# Designing a minibinder for a Neptunomonas histidine phosphatase family protein

Target sequence: MRLLTLVRHAKSSWKDPDLTDYERPLNKRGRRDLPHAAQRCKAQLPPPDIIIASGAVRTWITATAIHQHFGLAVPLIEDDSLYLASAEAMAALLMGQSDHHVMLVGHNPGLTELVYALSGEALDKFPTSAILHLHLNLDDWADLHLDCGIISHFDYPKLHK

Starting binder: MSEELTFEELEEILDSVDPTSENAVLLAEEIAEYVEDEDPEFADRVNARGQKAYKKLSPEQKAAYKEKAAILEDDSLEVLVALIEYVQSVQ

Predicted structure:
């Protein structure tokens, strides 16, 4: 069995049109929600063996905040193949992994599409700062396939307001 | 108190604002941030209107925009309503 945790980055700001999309910072709600989401991630899930995020500012800040709760022993890896990645691109990255529990911090719609591909669940929403945990019926990541897992946990900020 | 603004209402409000003002940019951005979680395609269209308006601003208007934007960091309905009321009051 393999474990997968999918995280959508915290809410970002559109307020600086001179920045690229890659550079957009978090907005106030994102900065408020993220510490709480990171704390709940630590409290509710088994620790990841690796955290991988795109280098976009919003995903990297999100991954860093979560990583701080798990500590320096957990590798935090930048991989720009996750930047606005499709479900197929994320699946390709996962198929190369060897760790038991992988955490990805990424973007929609690719995250929502990946959840559907792996679990058969069509989510109505995957909000910013949401954390979704999957149990995958796999011996090796290389055997990743459609409908190989189930959603075991789904958490997001509005559940706690 | 639980009454929400519809996307049609938000678009009509944005249509009523002086398109050459930095307030048009601020309103478009605040609407986009407010609706993004529910309808990202609508948010993108509204933000594109804001980006077009921003490119036409004078340097003085861009400076005024940046000062106002620094205060408007929240995407709550309360902040959006306050911005709408402000913009409608000054034109």
């Amino acid at each position: 069995m393999r474990l997968l945790t999918l995280v959508r980055h915290a809410k970002s700001s559109w307020k600086d049109p001179d920045l690229t999309d890659y550079e957009r910072p978090l907005n106030k709600r994102g900065r408020r929600d993220l510490p709480h989401a990171a704390q709940r991630c630590k409290a509710q899930l088994p620790p990841p063996d690796i955290i991988i995020a795109s280098g976009a500012v919003r995903t990297w800040i999100t991954a860093t905040a979560i990583h701080q709760h798990f500590g320096l022993a957990v590798p935090l890896i930048e991989d720009d193949s996750l930047y606005l990645a499709s479900a197929e691109a994320m699946a390709a990255l996962l198929m190369g992994q060897s760790d038991h529990h992988v955490m990805l911090v990424g973007h929609n719609p690719g995250l929502t599409e990946l959840v559907y591909a792996l679990s058969g669940e069509a989510l109505d929403k995957f909000p910013t700062s949401a954390i979704l945990h999957l149990h995958l019926n796999l011996d090796d990541w290389a055997d990743l396939h459609l409908d190989c897992g189930i959603i075991s946990h789904f958490d997001y900020p509005k559940l706690h307001k | 108190m639980s009454e929400e603004l519809t996307f049609e209402e938000l678009e009509e409000i944005l249509d009523s604002v002086d398109p050459t003002s930095e307030n048009a940019v601020l309103l478009a951005e605040e609407i986009a941030e407010y609706v993004e979680d529910e309808d990202p395609e609508f948010a993108d269209r509204v933000n594109a209107r804001g980006q077009k308006a921003y490119k036409k601003l004078s340097p003085e208007q861009k400076a005024a925009y940046k000062e106002k934007a620094a205060i408007l960091e929240d995407d709550s309905l309360e902040v959006l309503v306050a911005l709408i009321e402000y913009v409608q009051s000054v034109q």

All structures and binding outcomes here are computed rather than measured.

## 1. Glu29Thr

Problem: What is the predicted effect of Glu29Thr on binding?

Solution: Positive. In binder helix 2, Glu29 rests against target Trp14 and Lys15, which threonine only grazes. The smaller side chain may let others settle closer: binder Glu33 and Tyr65 now lie against Lys15, and Tyr65 hydrogen-bonds to its backbone. This mutant becomes the best design so far.

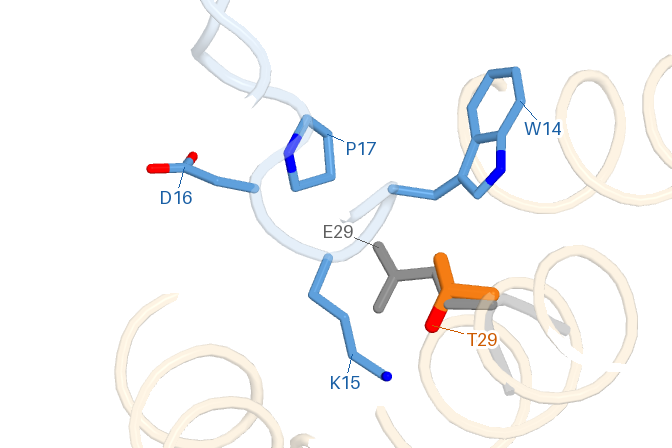
Glu29Thr near target Trp14 and Lys15, with the old side chain gray, the new one orange and target residues blue. The close-ups each come from a single predicted structure, whose polar contacts are dashed; the text counts only contacts that most of the models share.

## 2. Glu30Trp/Asp74Glu

Problem: Is the target expected to be bound less tightly after Glu30Trp/Asp74Glu?

Solution: No, about equally tightly. Trp30 trades a salt bridge with target Lys15 for packing, while loop residue 74 stays peripheral. Binder Ala69 and Leu72 lose their Lys15 contacts. Gains and losses may cancel, and neither substitution is kept.

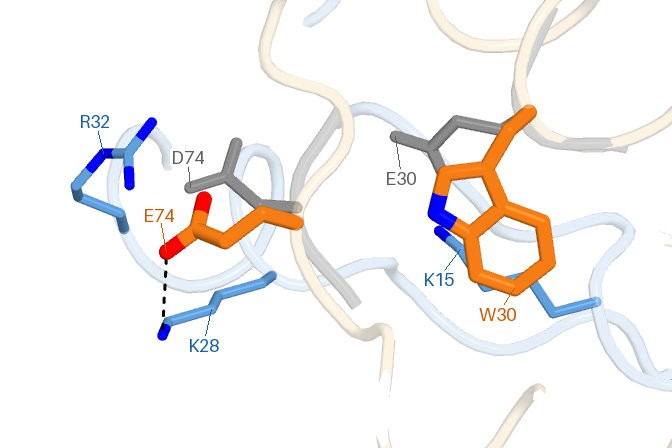
Glu30Trp/Asp74Glu with target Lys15, Lys28 and Arg32.

## 3. Glu33Gln

Problem: Claim: Glu33Gln is predicted to bind better than the best design so far. Agree or disagree?

Solution: Disagree; it is predicted to bind worse. Glu33, in helix 2, forms a salt bridge with target Lys15 and hydrogen bonds with Asn27 and the Trp14 backbone. Glutamine loses these despite its similar size, suggesting that the negative charge matters. Glu33 stays.

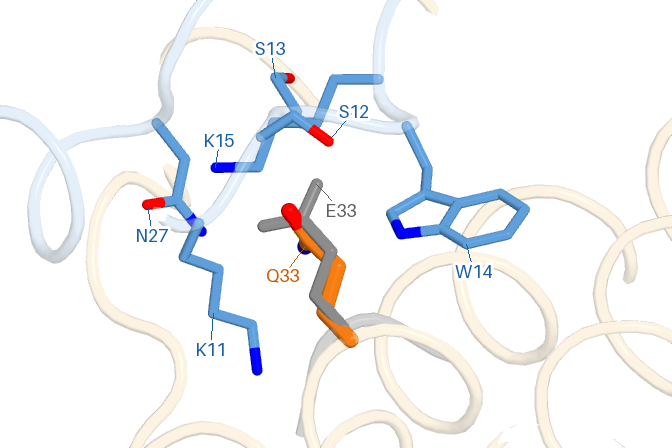
Glu33Gln with target Trp14, Lys15 and Asn27.

## 4. Glu73Gln

Problem: Where do the predictions sort Glu73Gln: stronger binder, weaker binder or no change?

Solution: Weaker binder. This loop position keeps its backbone hydrogen bond with target Lys28 but loses its salt bridge with Arg31. An acid probably suits these basic neighbors better, and Glu73 stays.

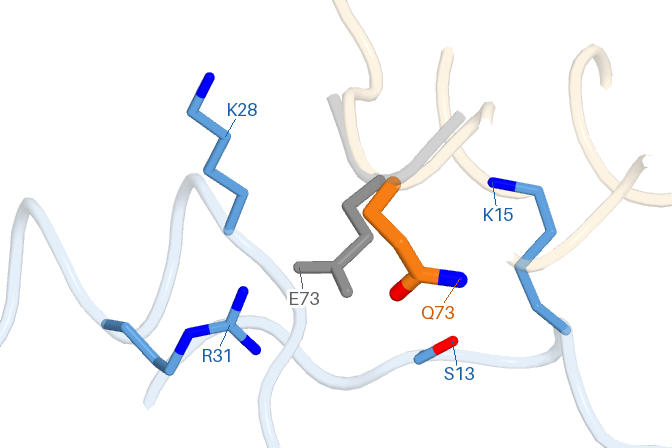
Glu73Gln with target Lys28 and Arg31.

## 5. Ala24Tyr

Problem: Should Ala24Tyr be considered a predicted downgrade from the best design so far?

Solution: No, essentially a lateral move. Neither alanine nor tyrosine at this helix 2 position touches the target consistently, so the ring apparently has nothing to grip. Ala24 stays.

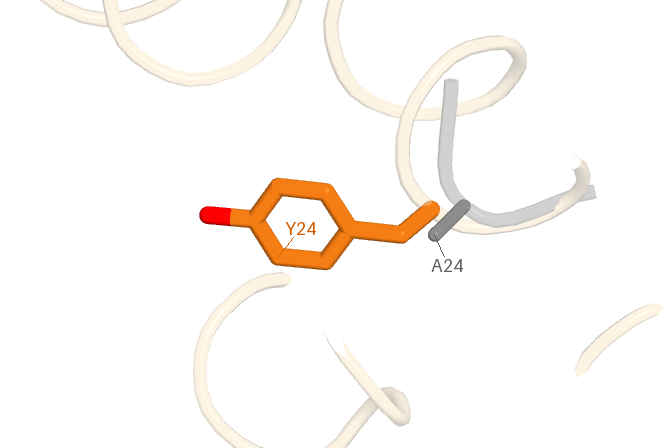
Ala24Tyr, with no target residue near enough to draw.

## 6. Glu67Lys

Problem: How does Glu67Lys affect modelled binding?

Solution: Neutral. Position 67, in helix 4, makes no lasting target contact with either side chain, which probably explains why reversing its charge matters little. Glu67 stays.

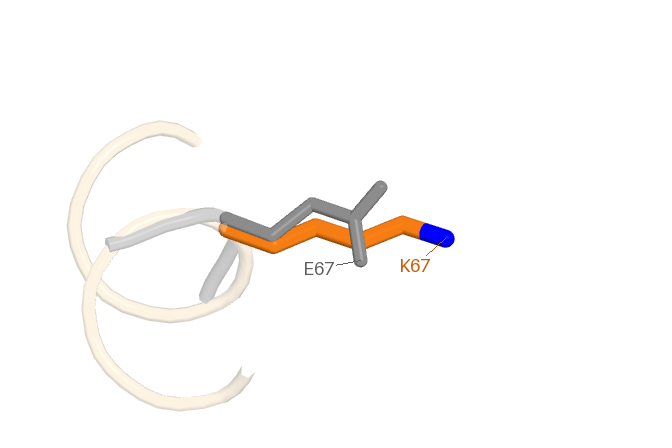
Glu67Lys, with no target residue within drawing range.

## 7. Glu30Tyr/Glu73Asp

Problem: Is Glu30Tyr/Glu73Asp predicted to loosen the hold on the target?

Solution: No, the hold is about the same. Tyr30 leans against target Lys15 in place of the salt bridge; binder Thr29 gains contact with that lysine while Ala69 and Leu72 lose it. Asp73 gives up the backbone bond to target Lys28 but still pairs with Arg31, so retaining the charge may help. Neither substitution is kept.

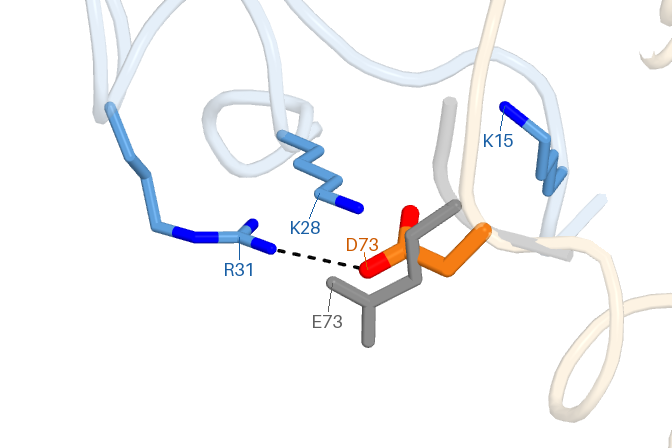
Glu73Asp with target Lys15, Lys28 and Arg31.

## 8. Asp75Arg

Problem: Claim: Asp75Arg improves predicted binding. Agree or disagree?

Solution: Disagree; predicted binding is far worse. Loop residue Asp75 forms salt bridges with target Lys11 and Arg29 and a hydrogen bond with Asn27. With arginine, the binder cannot be placed reliably, plausibly because a long, positive side chain now faces positive neighbors. Asp75 stays.

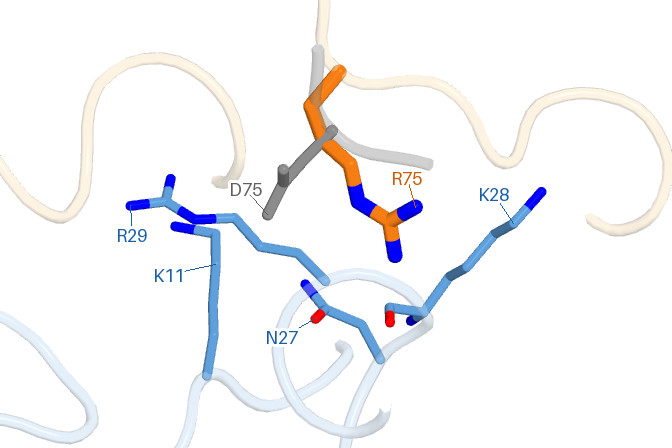
Asp75Arg with target Lys11, Asn27 and Arg29.

## 9. Asp75Thr

Problem: Is Asp75Thr modelled as a stronger binder, a weaker binder or no change?

Solution: A weaker binder. Threonine only brushes target Lys11, Asn27 and Arg29, losing the salt bridges and hydrogen bond. A small polar group seems unable to replace the carboxylate, and the mutant is set aside.

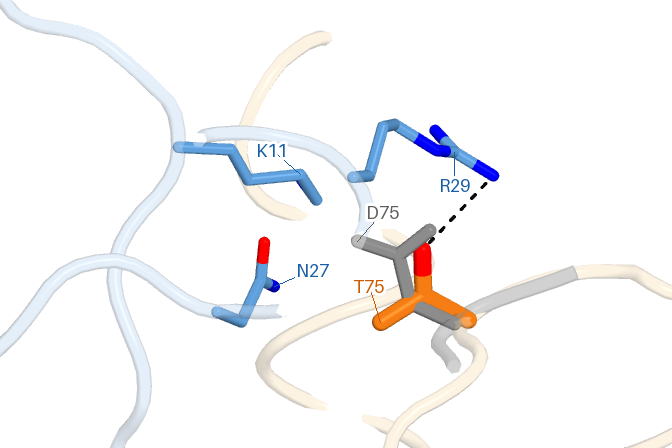
Asp75Thr with target Lys11, Asn27 and Arg29.

## 10. Asp75Ile

Problem: Do the predictions make Asp75Ile a downgrade?

Solution: Yes, a downgrade. Hydrophobic isoleucine keeps none of aspartate's contacts. Binder Asp74 gains a salt bridge with target Arg32, apparently too little to compensate. All three replacements point to a need for negative charge, so Asp75 stays.

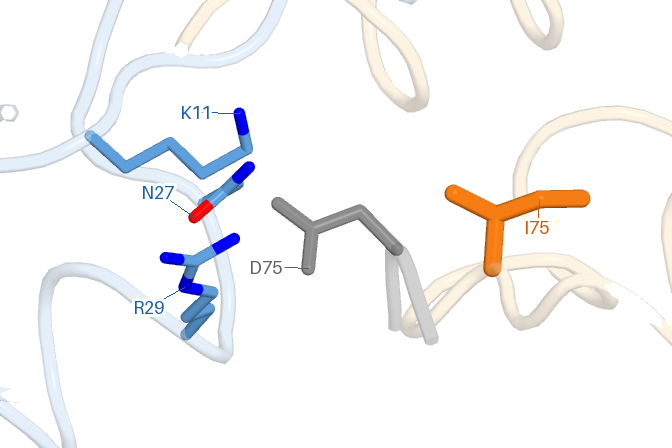
Asp75Ile with target Lys11, Asn27 and Arg29.

## 11. Glu33Val/Asp74Arg

Problem: What is the computed effect of Glu33Val/Asp74Arg on binding?

Solution: Strongly negative. No dependable binding arrangement emerges. Valine cannot make Glu33's polar side-chain bonds, and Arg74 puts positive charge where aspartate skims target Lys15, Lys28 and Arg32. Either could contribute, and both are dropped.

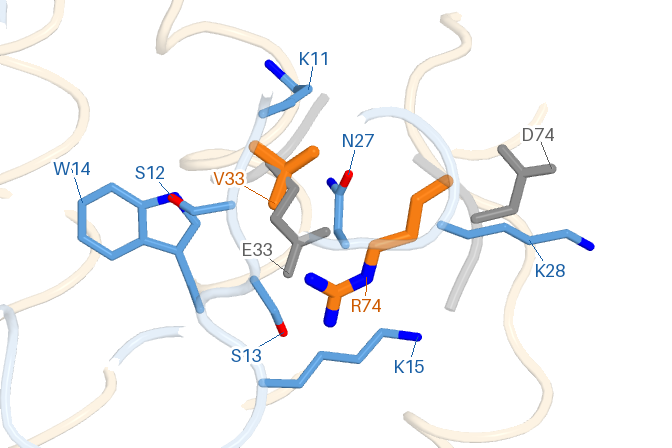
Glu33Val/Asp74Arg with target Trp14, Lys15, Asn27 and Lys28.

## 12. Glu33Lys/Leu72Ala

Problem: Is the target expected to be bound less tightly after Glu33Lys/Leu72Ala?

Solution: Yes, far less tightly, and the binder's placement becomes uncertain. Lys33 reverses the charge that pairs with target Lys15. Loop residue Leu72 bonds to that lysine through its backbone, which alanine could in principle also do. This mutant alone cannot separate the two effects, and it is discarded.

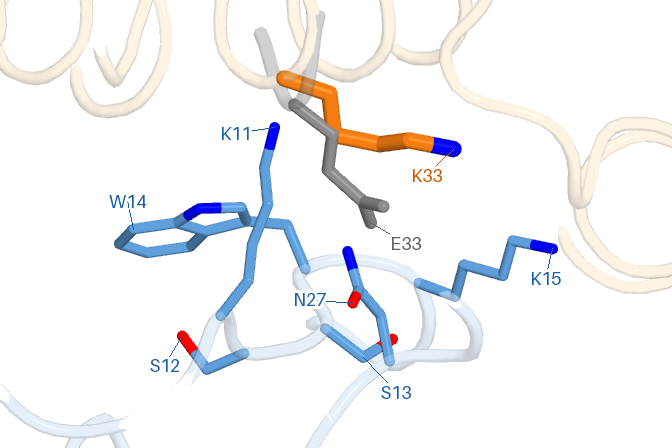
Glu33Lys with target Lys11, Trp14, Lys15 and Asn27.

## 13. Glu33Lys

Problem: Claim: Glu33Lys alone is predicted to outbind the best design so far. Agree or disagree?

Solution: Disagree; it is predicted to bind far worse. Again no trustworthy complex appears, so the charge reversal is sufficient without Leu72Ala. Repulsion from target Lys11 and Lys15 could explain why lysine costs more than neutral glutamine. Glu33 stays.

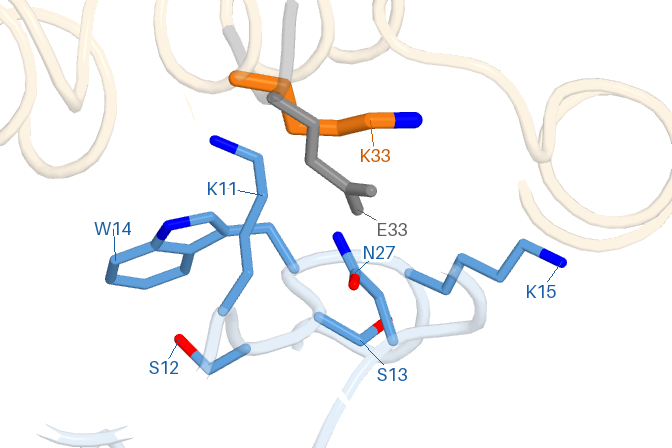
Glu33Lys with target Lys11 through Lys15 and Asn27.

## 14. Glu30Tyr/Tyr65Phe

Problem: Sort Glu30Tyr/Tyr65Phe by prediction: stronger binder, weaker binder or no change?

Solution: Weaker binder. Tyr30 again swaps its salt bridge for packing. In helix 4, Phe65 still lies against target Lys15 and Pro17 but lacks the hydroxyl that bonds to the Lys15 backbone. Since Tyr30 is tolerated in mutant 7, that hydroxyl is a reasonable suspect, though Tyr65Phe is not tested alone. Neither substitution is kept.

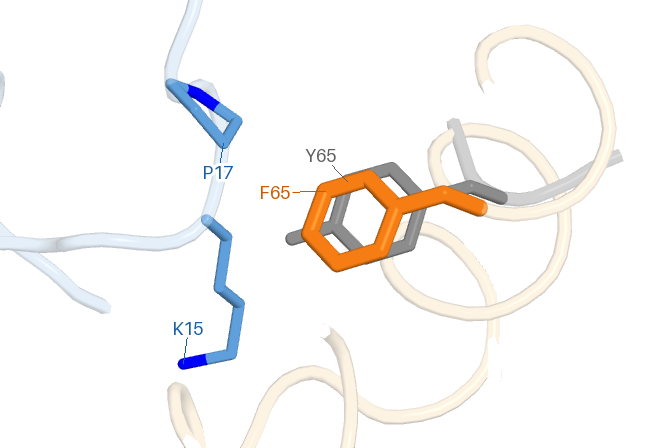
Tyr65Phe with target Lys15 and Pro17.

## 15. Asp44Arg

Problem: Should Asp44Arg count as a downgrade in predicted binding?

Solution: No, a large upgrade. In helix 3, Asp44 hardly reaches target Trp14, whereas arginine lies against both Trp14 and Leu84. Binder Ala32 also gains contact with Trp14, and Glu36 gains a backbone hydrogen bond to target Arg8. The broader packing seems to outweigh the nearby like charge of target Arg58 and binder Tyr54's lost contacts with target Asp18. This mutant becomes the best design so far.

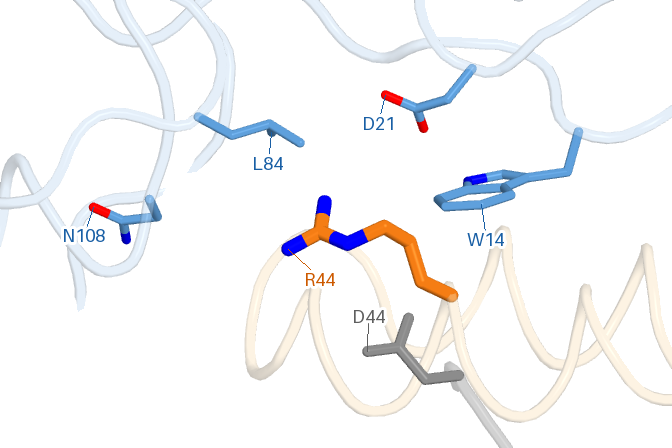
Asp44Arg with target Trp14, Asp21, Leu84 and Asn108.

## 16. Glu30Gln/Val79Gln

Problem: What does Glu30Gln/Val79Gln do to predicted binding?

Solution: Positive. Gln30 turns the salt bridge with target Lys15 into a hydrogen bond, while position 79, in helix 5, has no regular target contact before or after. Binder Glu73 loses its salt bridge with target Arg31. These contacts do not explain the gain, and neither substitution can be credited alone. Both are kept.

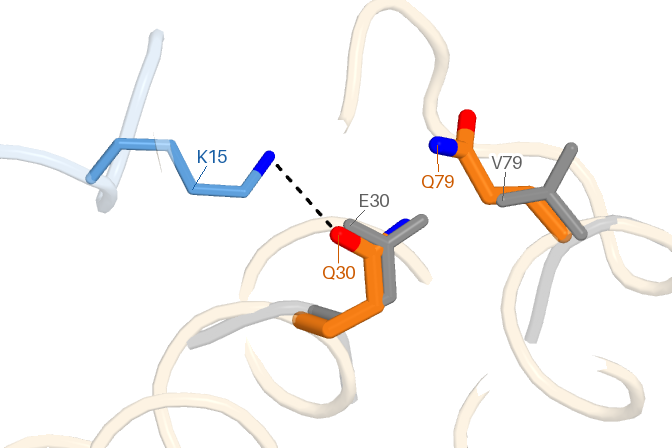
Glu30Gln/Val79Gln with target Lys15.

## The final design

The best design overall carries Glu29Thr/Glu30Gln/Asp44Arg/Val79Gln. Its modelled interface is confident, and it is predicted to bind far better than the starting binder.

Final binder: MSEELTFEELEEILDSVDPTSENAVLLATQIAEYVEDEDPEFARRVNARGQKAYKKLSPEQKAAYKEKAAILEDDSLEQLVALIEYVQSVQ

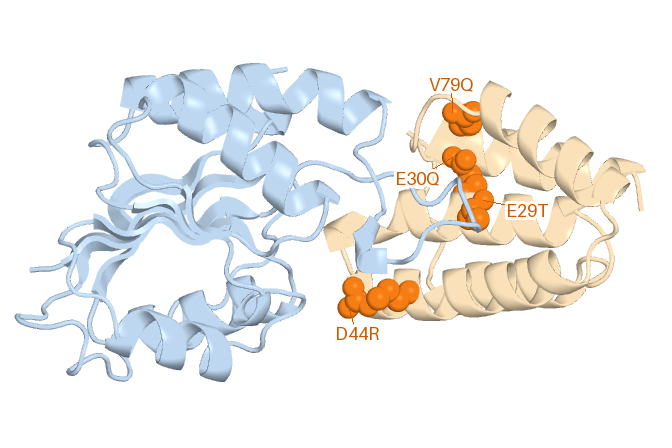
The final complex, with the target pale blue, the binder pale orange and the changed side chains as orange spheres.

## What this target wants

The predictions favor acids facing the target's basic loop and its neighbors. In the final model, binder Glu33 pairs with target Lys15, Asp75 with Arg29, and Glu73 with Lys28. Glu36 and Asp37, never varied, add salt bridges with target Arg24, Lys11 and Arg29.

They also favor close packing around target Trp14, supplied by binder Thr29, Ala32, Ala43, Asn47 and the long Arg44, which also reaches target Leu84. Binder Tyr65 probably benefits from having both a ring for target Pro17 and a hydroxyl for the Lys15 backbone. Position 30 appears not to need a charge, and the changes tried at 24 and 67 make little difference.

The predictions argue against removing the charge at binder positions 33, 73 or 75, and most strongly against reversing it at 33 or 75.